We begin with an antibody Fv that sits along a helix of a bacterial IS110 family transposase, with its light chain reaching onto the neighbouring loops. Every structure and outcome I describe comes from computation, and none has been checked at the bench.

The target: MIYVEIDIAKDKHDCYIVTSDGVFISDNLRITNTLEGFNTLHSIISSNCQVASDVRIGLEATGHYGINLENFLRTKGYQLTIFNPLAVASFRKS

The starting design: VH: EVQLVQSGAEVKKPGSSVKVSCKASGYILADNPLHWVRQAPGQGLEWIGYIWAKYGVKKYAQKFQGRVTLTSDKSTSTAYMELSSLRSEDTAVYYCARASLAHWAFDVWGQGTTVTVSS VL: DIQMTQSPSSLSASVGDRVTITCRASEHVVTDLSWYQQKPGKVPKLLIYNADSLEEGVPSRFSGSGSGTDFTLTISSLQPEDVATYYCQHSYFYPYTFGQGTRLEIK

Folding the sequences together gives this model.
């Protein structure tokens, strides 16, 4: 199981990728808010598992800046959880 | 202009190793995944694996796991594929190919390197 | 591993014919499918990416369609220079396997 937390911003997104055993695959991945950035994230995730159902992605609900990334990830078949900033901060610290 | 230029043809004995180079120009090699694909005489295309140096990612097809090693050298803009324990069925043309960051398809191909394995 | 199966394995057609080549994935690959052309003695060349998007410089007689498991490459009016072997490939999750190829010839 791969867990992905994404901090949404206007021009870039910070991504944290960890296994269910607590091993970080990446804790410093920054992608641009572009198709190239979205493909980068997908490729790193998909290089660490073989099916989309083994991935859980959490995004914070911060206005409209995450819409394009959200749509991209849904098109790739990922399951997304959208949550408020307080929940995101607590999740990120774990 | 983006180009991938590969090393020359090789003739090898069974049980030996081959190391094929792929020199990139017109872009930063590490920025894109670089894939390796082979084609045996009269056969189709077979995916071997890829390296994405910027993120430290390497992935190999199961068939080649344990026999293939993909590396790159940033200072020379050159990637390498090494295949060990060669057999006659490894006789093929070996290609390197760049994946587009926008769509992940292989938009630039090297010219191919013929590797012949015979006793 | 996701297997890609092309149909037909080979075909002959006349100049001007509409040609259809199919590709079936053993598992759902969303729209992460590309088509490549390999002319005799040449390296592969990208034609279609994302199932239906035409690569720059590729003639508009080429088109792609499909999603999930069933994909089609169409040449609306076959030209002599289209003699080649055509390959599909998925890029969804590794390994990124190719179809076995479809050899296209002119009658």
């Amino acid at each position: 199981m791969i867990y992905v937390e994404i901090d949404i911003a206007k021009d870039k997104h910070d991504c944290y990728i960890v296994t269910s055993d607590g091993v970080f695959i990446s804790d410093n991945l920054r992608i641009t808010n572009t198709l190239e950035g979205f493909n980068t994230l997908h490729s790193i995730i998909s290089s660490n598992c073989q099916v989309a159902s083994d991935v859980r992605i959490g995004l914070e609900a911060t206005g409209h800046y995450g819409i394009n990334l959200e749509n991209f990830l849904r098109t790739k078949g990922y399951q997304l959880t959208i949550f408020n900033p307080l929940a995101v901060a607590s999740f990120r610290k774990s | 202009e983006v180009q991938l230029v590969q090393s020359g043809a090789e003739v090898k004995k069974p049980g030996s190793s081959v190391k094929v180079s792929c020199k990139a120009s017109g872009y930063i090699l590490a920025d894109n995944p670089l894939h390796w694909v082979r084609q045996a005489p009269g056969q189709g295309l077979e995916w071997i694996g890829y390296i994405w140096a910027k993120y430290g990612v390497k992935k190999y097809a199961q068939k080649f796991q344990g026999r293939v090693t993909l590396t790159s050298d940033k200072s020379t803009s050159t990637a390498y594929m090494e295949l060990s324990s060669l057999r006659s069925e490894d006789t093929a043309v070996y290609y390197c190919a760049r994946a587009s960051l926008a769509h992940w398809a292989f938009d630039v191909w090297g010219q191919g390197t013929t590797v012949t394995v015979s006793s | 591993d996701i297997q890609m199966t092309q149909s037909p394995s080979s075909l002959s057609a006349s100049v001007g014919d509409r040609v259809t080549i199919t590709c079936r994935a053993s598992e759902h690959v969303v729209t992460d499918l590309s088509w490549y052309q390999q002319k005799p003695g040449k390296v592969p060349k990208l034609l279609i990416y994302n199932a239906d998007s035409l690569e720059e410089g590729v003639p508009s007689r080429f088109s792609g369609s499909g999603s999930g498991t069933d994909f089609t490459l169409t040449i609306s009016s076959l030209q002599p220079e289209d003699v080649a072997t055509y390959y599909c490939q998925h890029s969804y999750f590794y390994p990124y396997t190719f179809g076995q190829g479809t050899r296209l010839e002119i009658k």

Numbering runs sequentially along each chain. H: and L: mark the antibody's heavy and light chains, and residues without a prefix belong to the target.

The heavy chain's CDR-H3 meets the helix around E36 and N39, while CDR-H2 lies along T40, I44 and S47. On the light side, L:Y92 and L:F93 gather around H42, and L:D32 pairs with K76. Each step is compared with the baseline, the best design so far.

Step 1 is H:L101Y + L:Y94D. The leucine rests against E36 and hydrogen-bonds to N39 through its backbone, while the tyrosine leans on S47. The variant ranks far worse, and its position on the target becomes uncertain. Extra bulk near E36 or an acid replacing a packed ring could be responsible.

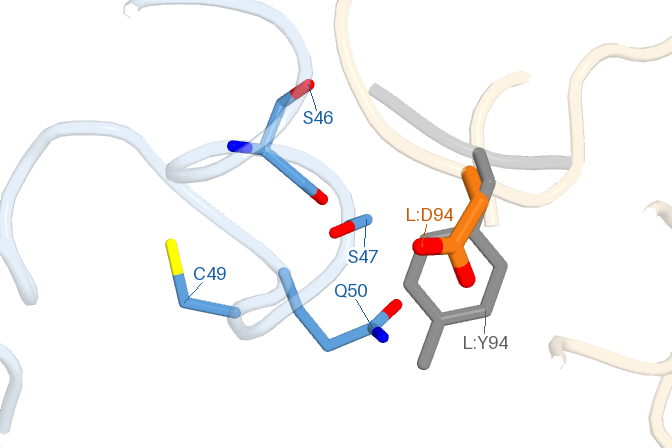
L:Y94D near S46, S47, C49 and Q50, with the old side chain in gray, the new one in orange and target residues in blue. These views use one predicted model apiece and draw its polar contacts as dashes; some don't hold up in repeat predictions, and the text doesn't count them.

Step 2 is L:Y92N + L:F93I. The tyrosine lies against H42 and K76, with hydrogen bonds to both. The phenylalanine nestles among H42, S46, C49, Q50, V51, A52 and Y78. Predicted binding is sharply reduced, and no reliable arrangement emerges. The smaller side chains probably cannot cover the surface these rings occupy.

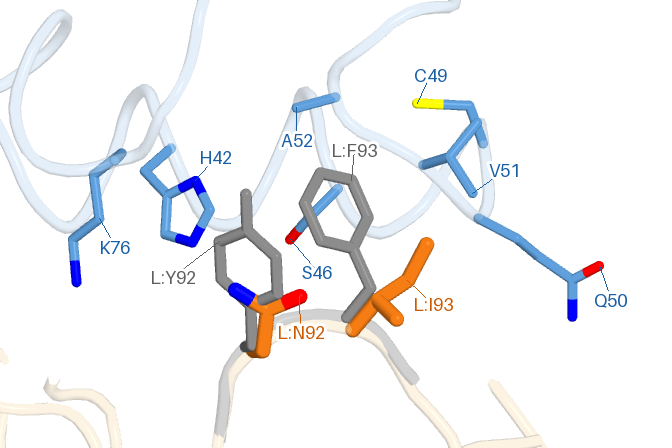
L:Y92N + L:F93I, overlaid on the earlier pose, with H42, S46, V51 and K76.

Step 3 is H:W52H + H:A102S. The tryptophan presses on T40, and the alanine's backbone hydrogen-bonds to N39. This pair ranks far better and becomes the baseline. The histidine only grazes T40, and the serine keeps the backbone bond. Meanwhile, H:W104 gains contact with T40, and L:Y94 with S43. A smaller ring may let neighbouring loops settle onto the helix, and serine may suit the polar surroundings, but we cannot separate their contributions.

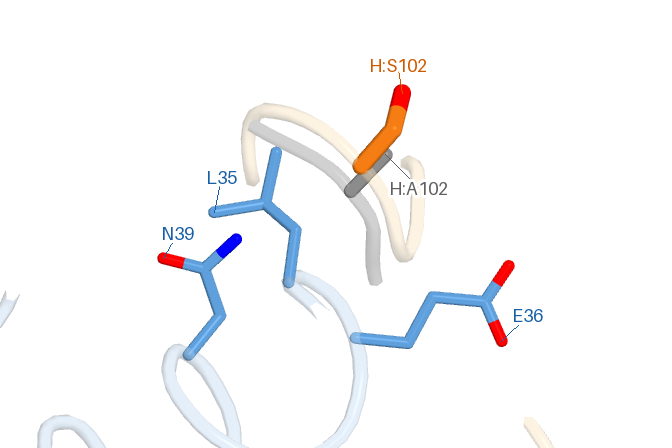
H:A102S beside L35, E36 and N39.

Step 4 takes us to CDR-L1 with L:V30L + L:D32S. The valine brushes T75 and K76, and the aspartate forms the salt bridge to K76. The result ranks far worse, with no dependable placement. Losing the charge pair is a plausible cause, although the longer leucine might also crowd the edge of the site.

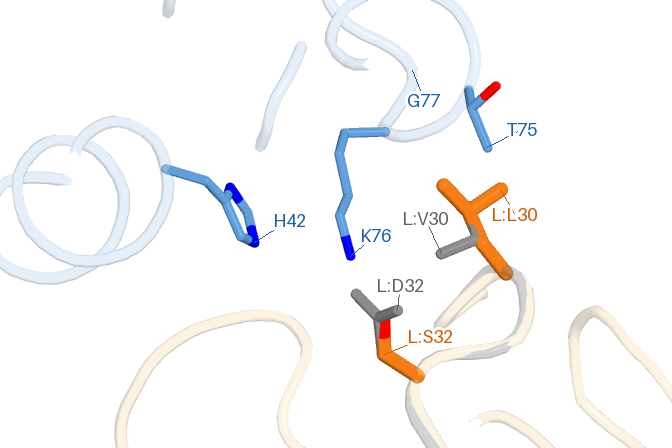
L:V30L + L:D32S, superimposed on the earlier pose, near H42, T75, K76 and G77.

In step 5 we have L:S91P + L:F93T. The serine has no consistent contact with the target, while the phenylalanine fills the pocket between H42 and the loop at C49. Predicted binding is greatly reduced, and the complex is poorly defined. Threonine likely leaves much of that pocket empty, and proline may distort CDR-L3.

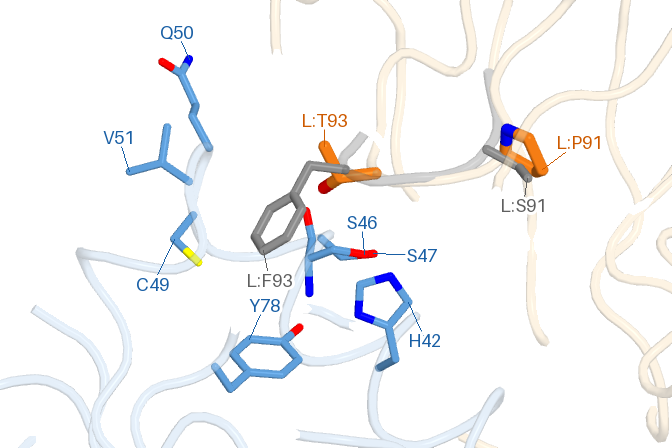
L:S91P + L:F93T, placed on the earlier pose, with H42, S46, C49 and Y78.

Step 6 combines H:Y55P + L:D32L. The tyrosine covers L29, T40 and I44, and the aspartate is the partner of K76. This design ranks far worse and cannot be placed with confidence. It gives up both a ring over a largely hydrophobic patch and a complementary charge, and either loss could matter.

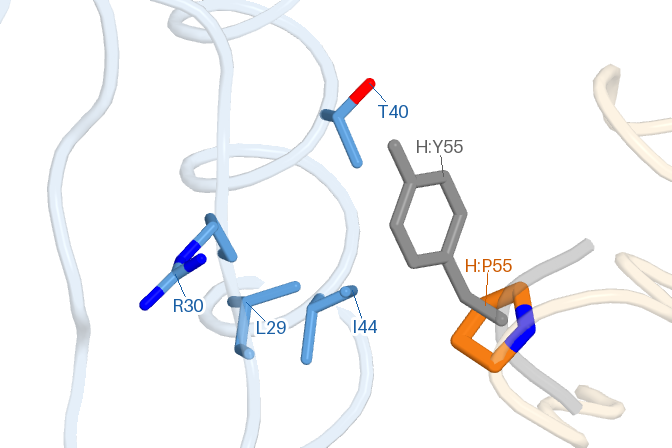
H:Y55P, overlaid on the earlier pose, beside L29, R30, T40 and I44.

Step 7 brings in methionines, H:L101M + L:Y92M. The leucine contacts E36 and N39, and the tyrosine spans H42 and K76. We see a large reduction in predicted binding, with no trustworthy pose to inspect. Methionine is flexible and has neither a flat ring nor a hydroxyl, so it may be a poor substitute for a tyrosine that bonds to the K76 backbone.

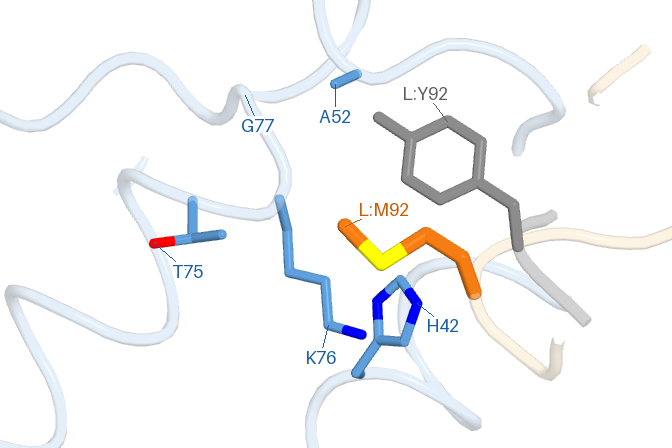
L:Y92M among H42, A52, T75, K76 and G77.

Step 8 is H:Y55Q + L:Y92H. The heavy-chain tyrosine lies over L29, T40 and I44, and the light-chain one against H42 and K76. The pair ranks far worse, leaving the binding geometry unresolved. Both replacements can form hydrogen bonds, which suggests that tyrosine's size and reach matter at one or both sites.

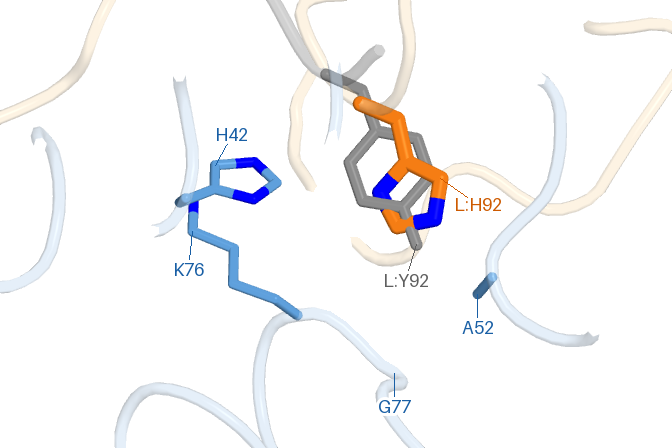
L:Y92H with H42, A52, K76 and G77.

Step 9 is H:L101K + L:F93H, changing the leucine beside E36 and the phenylalanine in the pocket by H42. Predicted binding is strongly reduced. Lysine could in principle pair with E36, but there is no reliable structure to support that. Histidine is smaller and more polar than phenylalanine and may fit the pocket poorly.

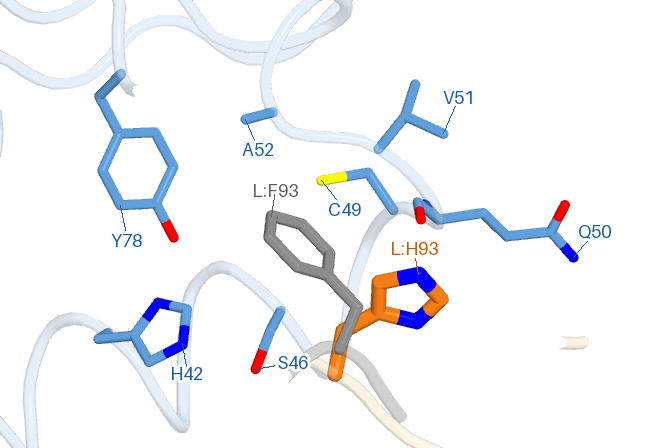
L:F93H, set onto the earlier pose, among H42, S46, V51, A52 and Y78.

Step 10 exchanges aromatics, H:Y50W + L:F93Y. In the baseline, H:Y50 hydrogen-bonds to S47, and L:F93 occupies its pocket. The variant ranks far worse, without a settled position on the target. Perhaps the pocket has no room for a hydroxyl, or perhaps tryptophan is too bulky beside S47.

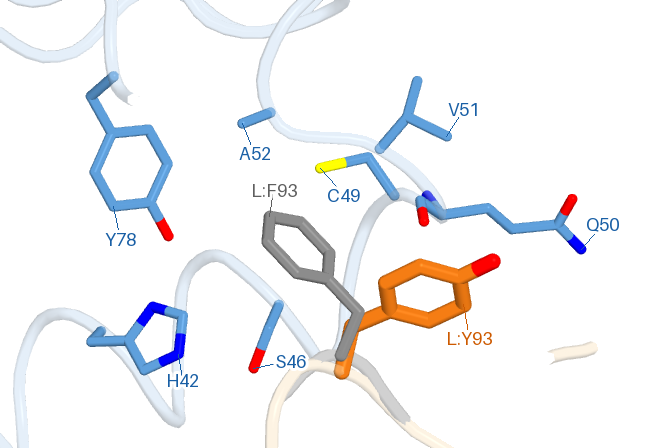
L:F93Y, superimposed on the earlier pose, with H42, C49, Q50, V51 and Y78.

Step 11 is H:L101Y + L:Y94I. The leucine touches E36 and N39, while L:Y94 by now hydrogen-bonds to S43 and lies along S43, S46 and S47. Predicted binding is much reduced. The new H:Y101 keeps the leucine's contacts, but L:I94 only skims S47, and H:W104 loses its contact with T40. That points toward the missing light-chain tyrosine, as step 1 would also allow, though neither step isolates it.

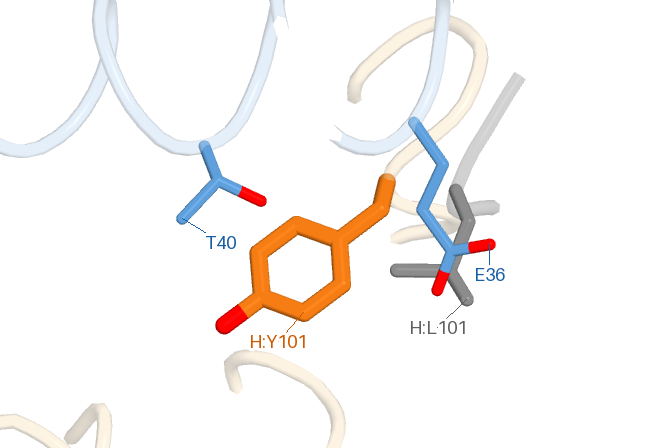
H:L101Y next to E36 and T40.

Step 12 is H:H103N + H:W104L, both in CDR-H3. The histidine makes only glancing contact with N39, while the tryptophan spreads over N39, T40 and S43. Predicted binding is improved, and both mutations join the baseline. The asparagine remains marginal, the leucine rests on N39 alone, and H:Y50 now lies snugly against S47. Less bulk may let the heavy chain seat more comfortably, although the contacts do not fully explain the gain.

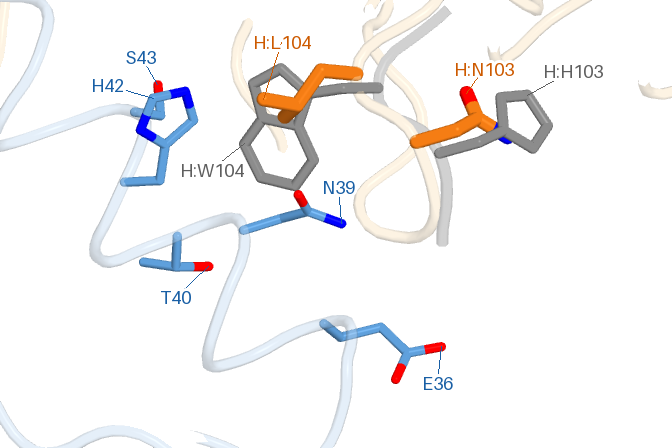
H:H103N + H:W104L facing E36, N39, T40, H42 and S43.

Step 13 is H:L101D + H:S102D. The leucine leans on E36, the serine now hydrogen-bonds to it, and both bond to N39 through their backbones. This design ranks far worse. The backbone bonds survive, but the serine's bond is gone and both aspartates sit close to the negatively charged E36. Repulsion is the likely explanation.

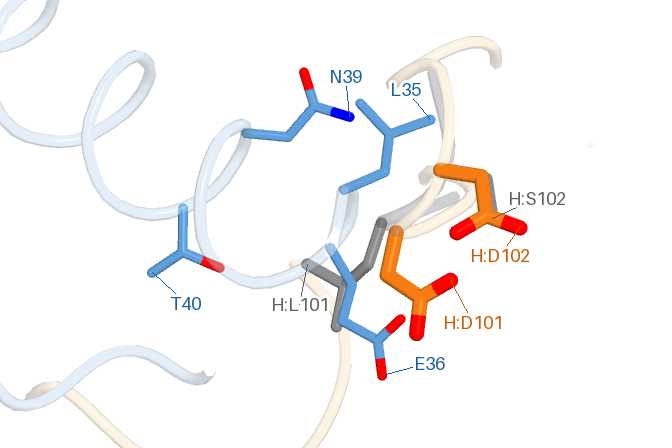
H:L101D + H:S102D near L35, E36, N39 and T40.

Step 14 is H:Y50H + H:S102N. The tyrosine both rests on S47 and hydrogen-bonds to it, and the serine bonds to E36 and N39. Predicted binding is essentially unchanged, so the baseline stays. Histidine keeps the S47 bond, asparagine keeps the backbone bond to N39, and H:L104 picks up S43. That added contact may offset the lost E36 bond and the looser fit at S47.

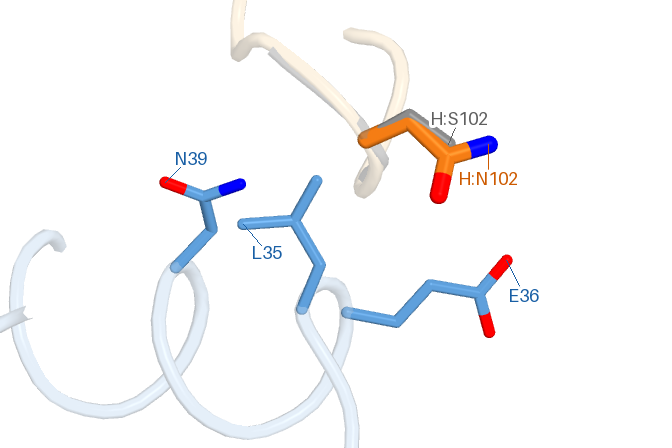
H:S102N alongside L35, E36 and N39.

Step 15 is H:L104H + L:Y92V. The leucine sits on N39, and the tyrosine bridges H42 and K76. The variant ranks far worse, and no convincing complex is predicted. Valine is probably too short to do the tyrosine's job, which fits the other replacements there, though the histidine may contribute too.

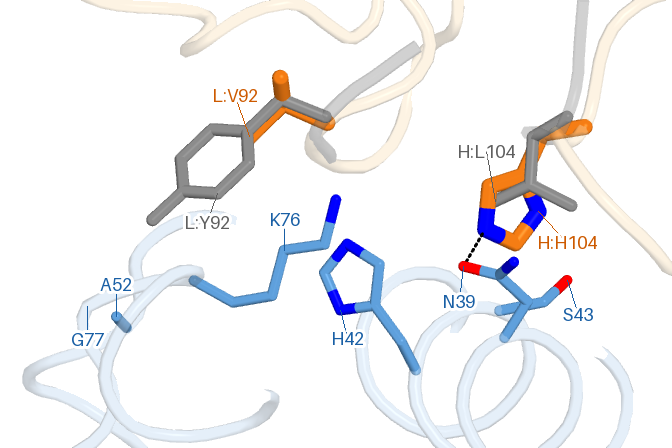
H:L104H + L:Y92V with N39, H42, S43 and K76.

The best design overall is therefore the one from step 12, carrying H:W52H + H:A102S + H:H103N + H:W104L. It ranks far better than the start, and its interface is predicted with confidence.

Its sequence: VH: EVQLVQSGAEVKKPGSSVKVSCKASGYILADNPLHWVRQAPGQGLEWIGYIHAKYGVKKYAQKFQGRVTLTSDKSTSTAYMELSSLRSEDTAVYYCARASLSNLAFDVWGQGTTVTVSS VL: DIQMTQSPSSLSASVGDRVTITCRASEHVVTDLSWYQQKPGKVPKLLIYNADSLEEGVPSRFSGSGSGTDFTLTISSLQPEDVATYYCQHSYFYPYTFGQGTRLEIK

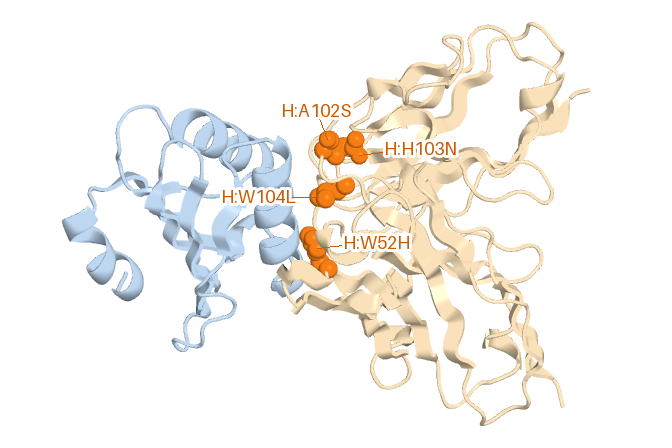
The whole final complex, with the target in pale blue, the binder in pale orange and side chains that differ from the start as orange spheres.

So what does this target want? Because the mutations come in pairs, any preference at a single position is an inference. On the light chain, the predictions favor keeping the aromatics: L:Y92 across H42 and K76, L:F93 in the pocket running from H42 to A52 and Y78, and L:Y94 along S43, S46 and S47. They also favor an acid, L:D32, opposite K76. Every variant that alters one of these ranks far worse, even when the exchange looks conservative.

On the heavy chain, they favor the ring of H:Y55 over L29, T40 and I44, with H:V57 also against I44, and a hydrogen-bonding ring such as H:Y50 beside H:K59 at S47. The backbones of H:L101 and H:S102 hold N39, while their side chains, one hydrophobic and one small and polar, meet E36. H:H52 and H:L104, each introduced with a partner mutation, suggest that residues smaller than tryptophan suit the helix face around N39 and T40.

In short, the predictions favor trimming bulk against that part of the helix, while avoiding acids beside E36, the loss of the K76 salt bridge and changes to the aromatic contacts of CDR-L3.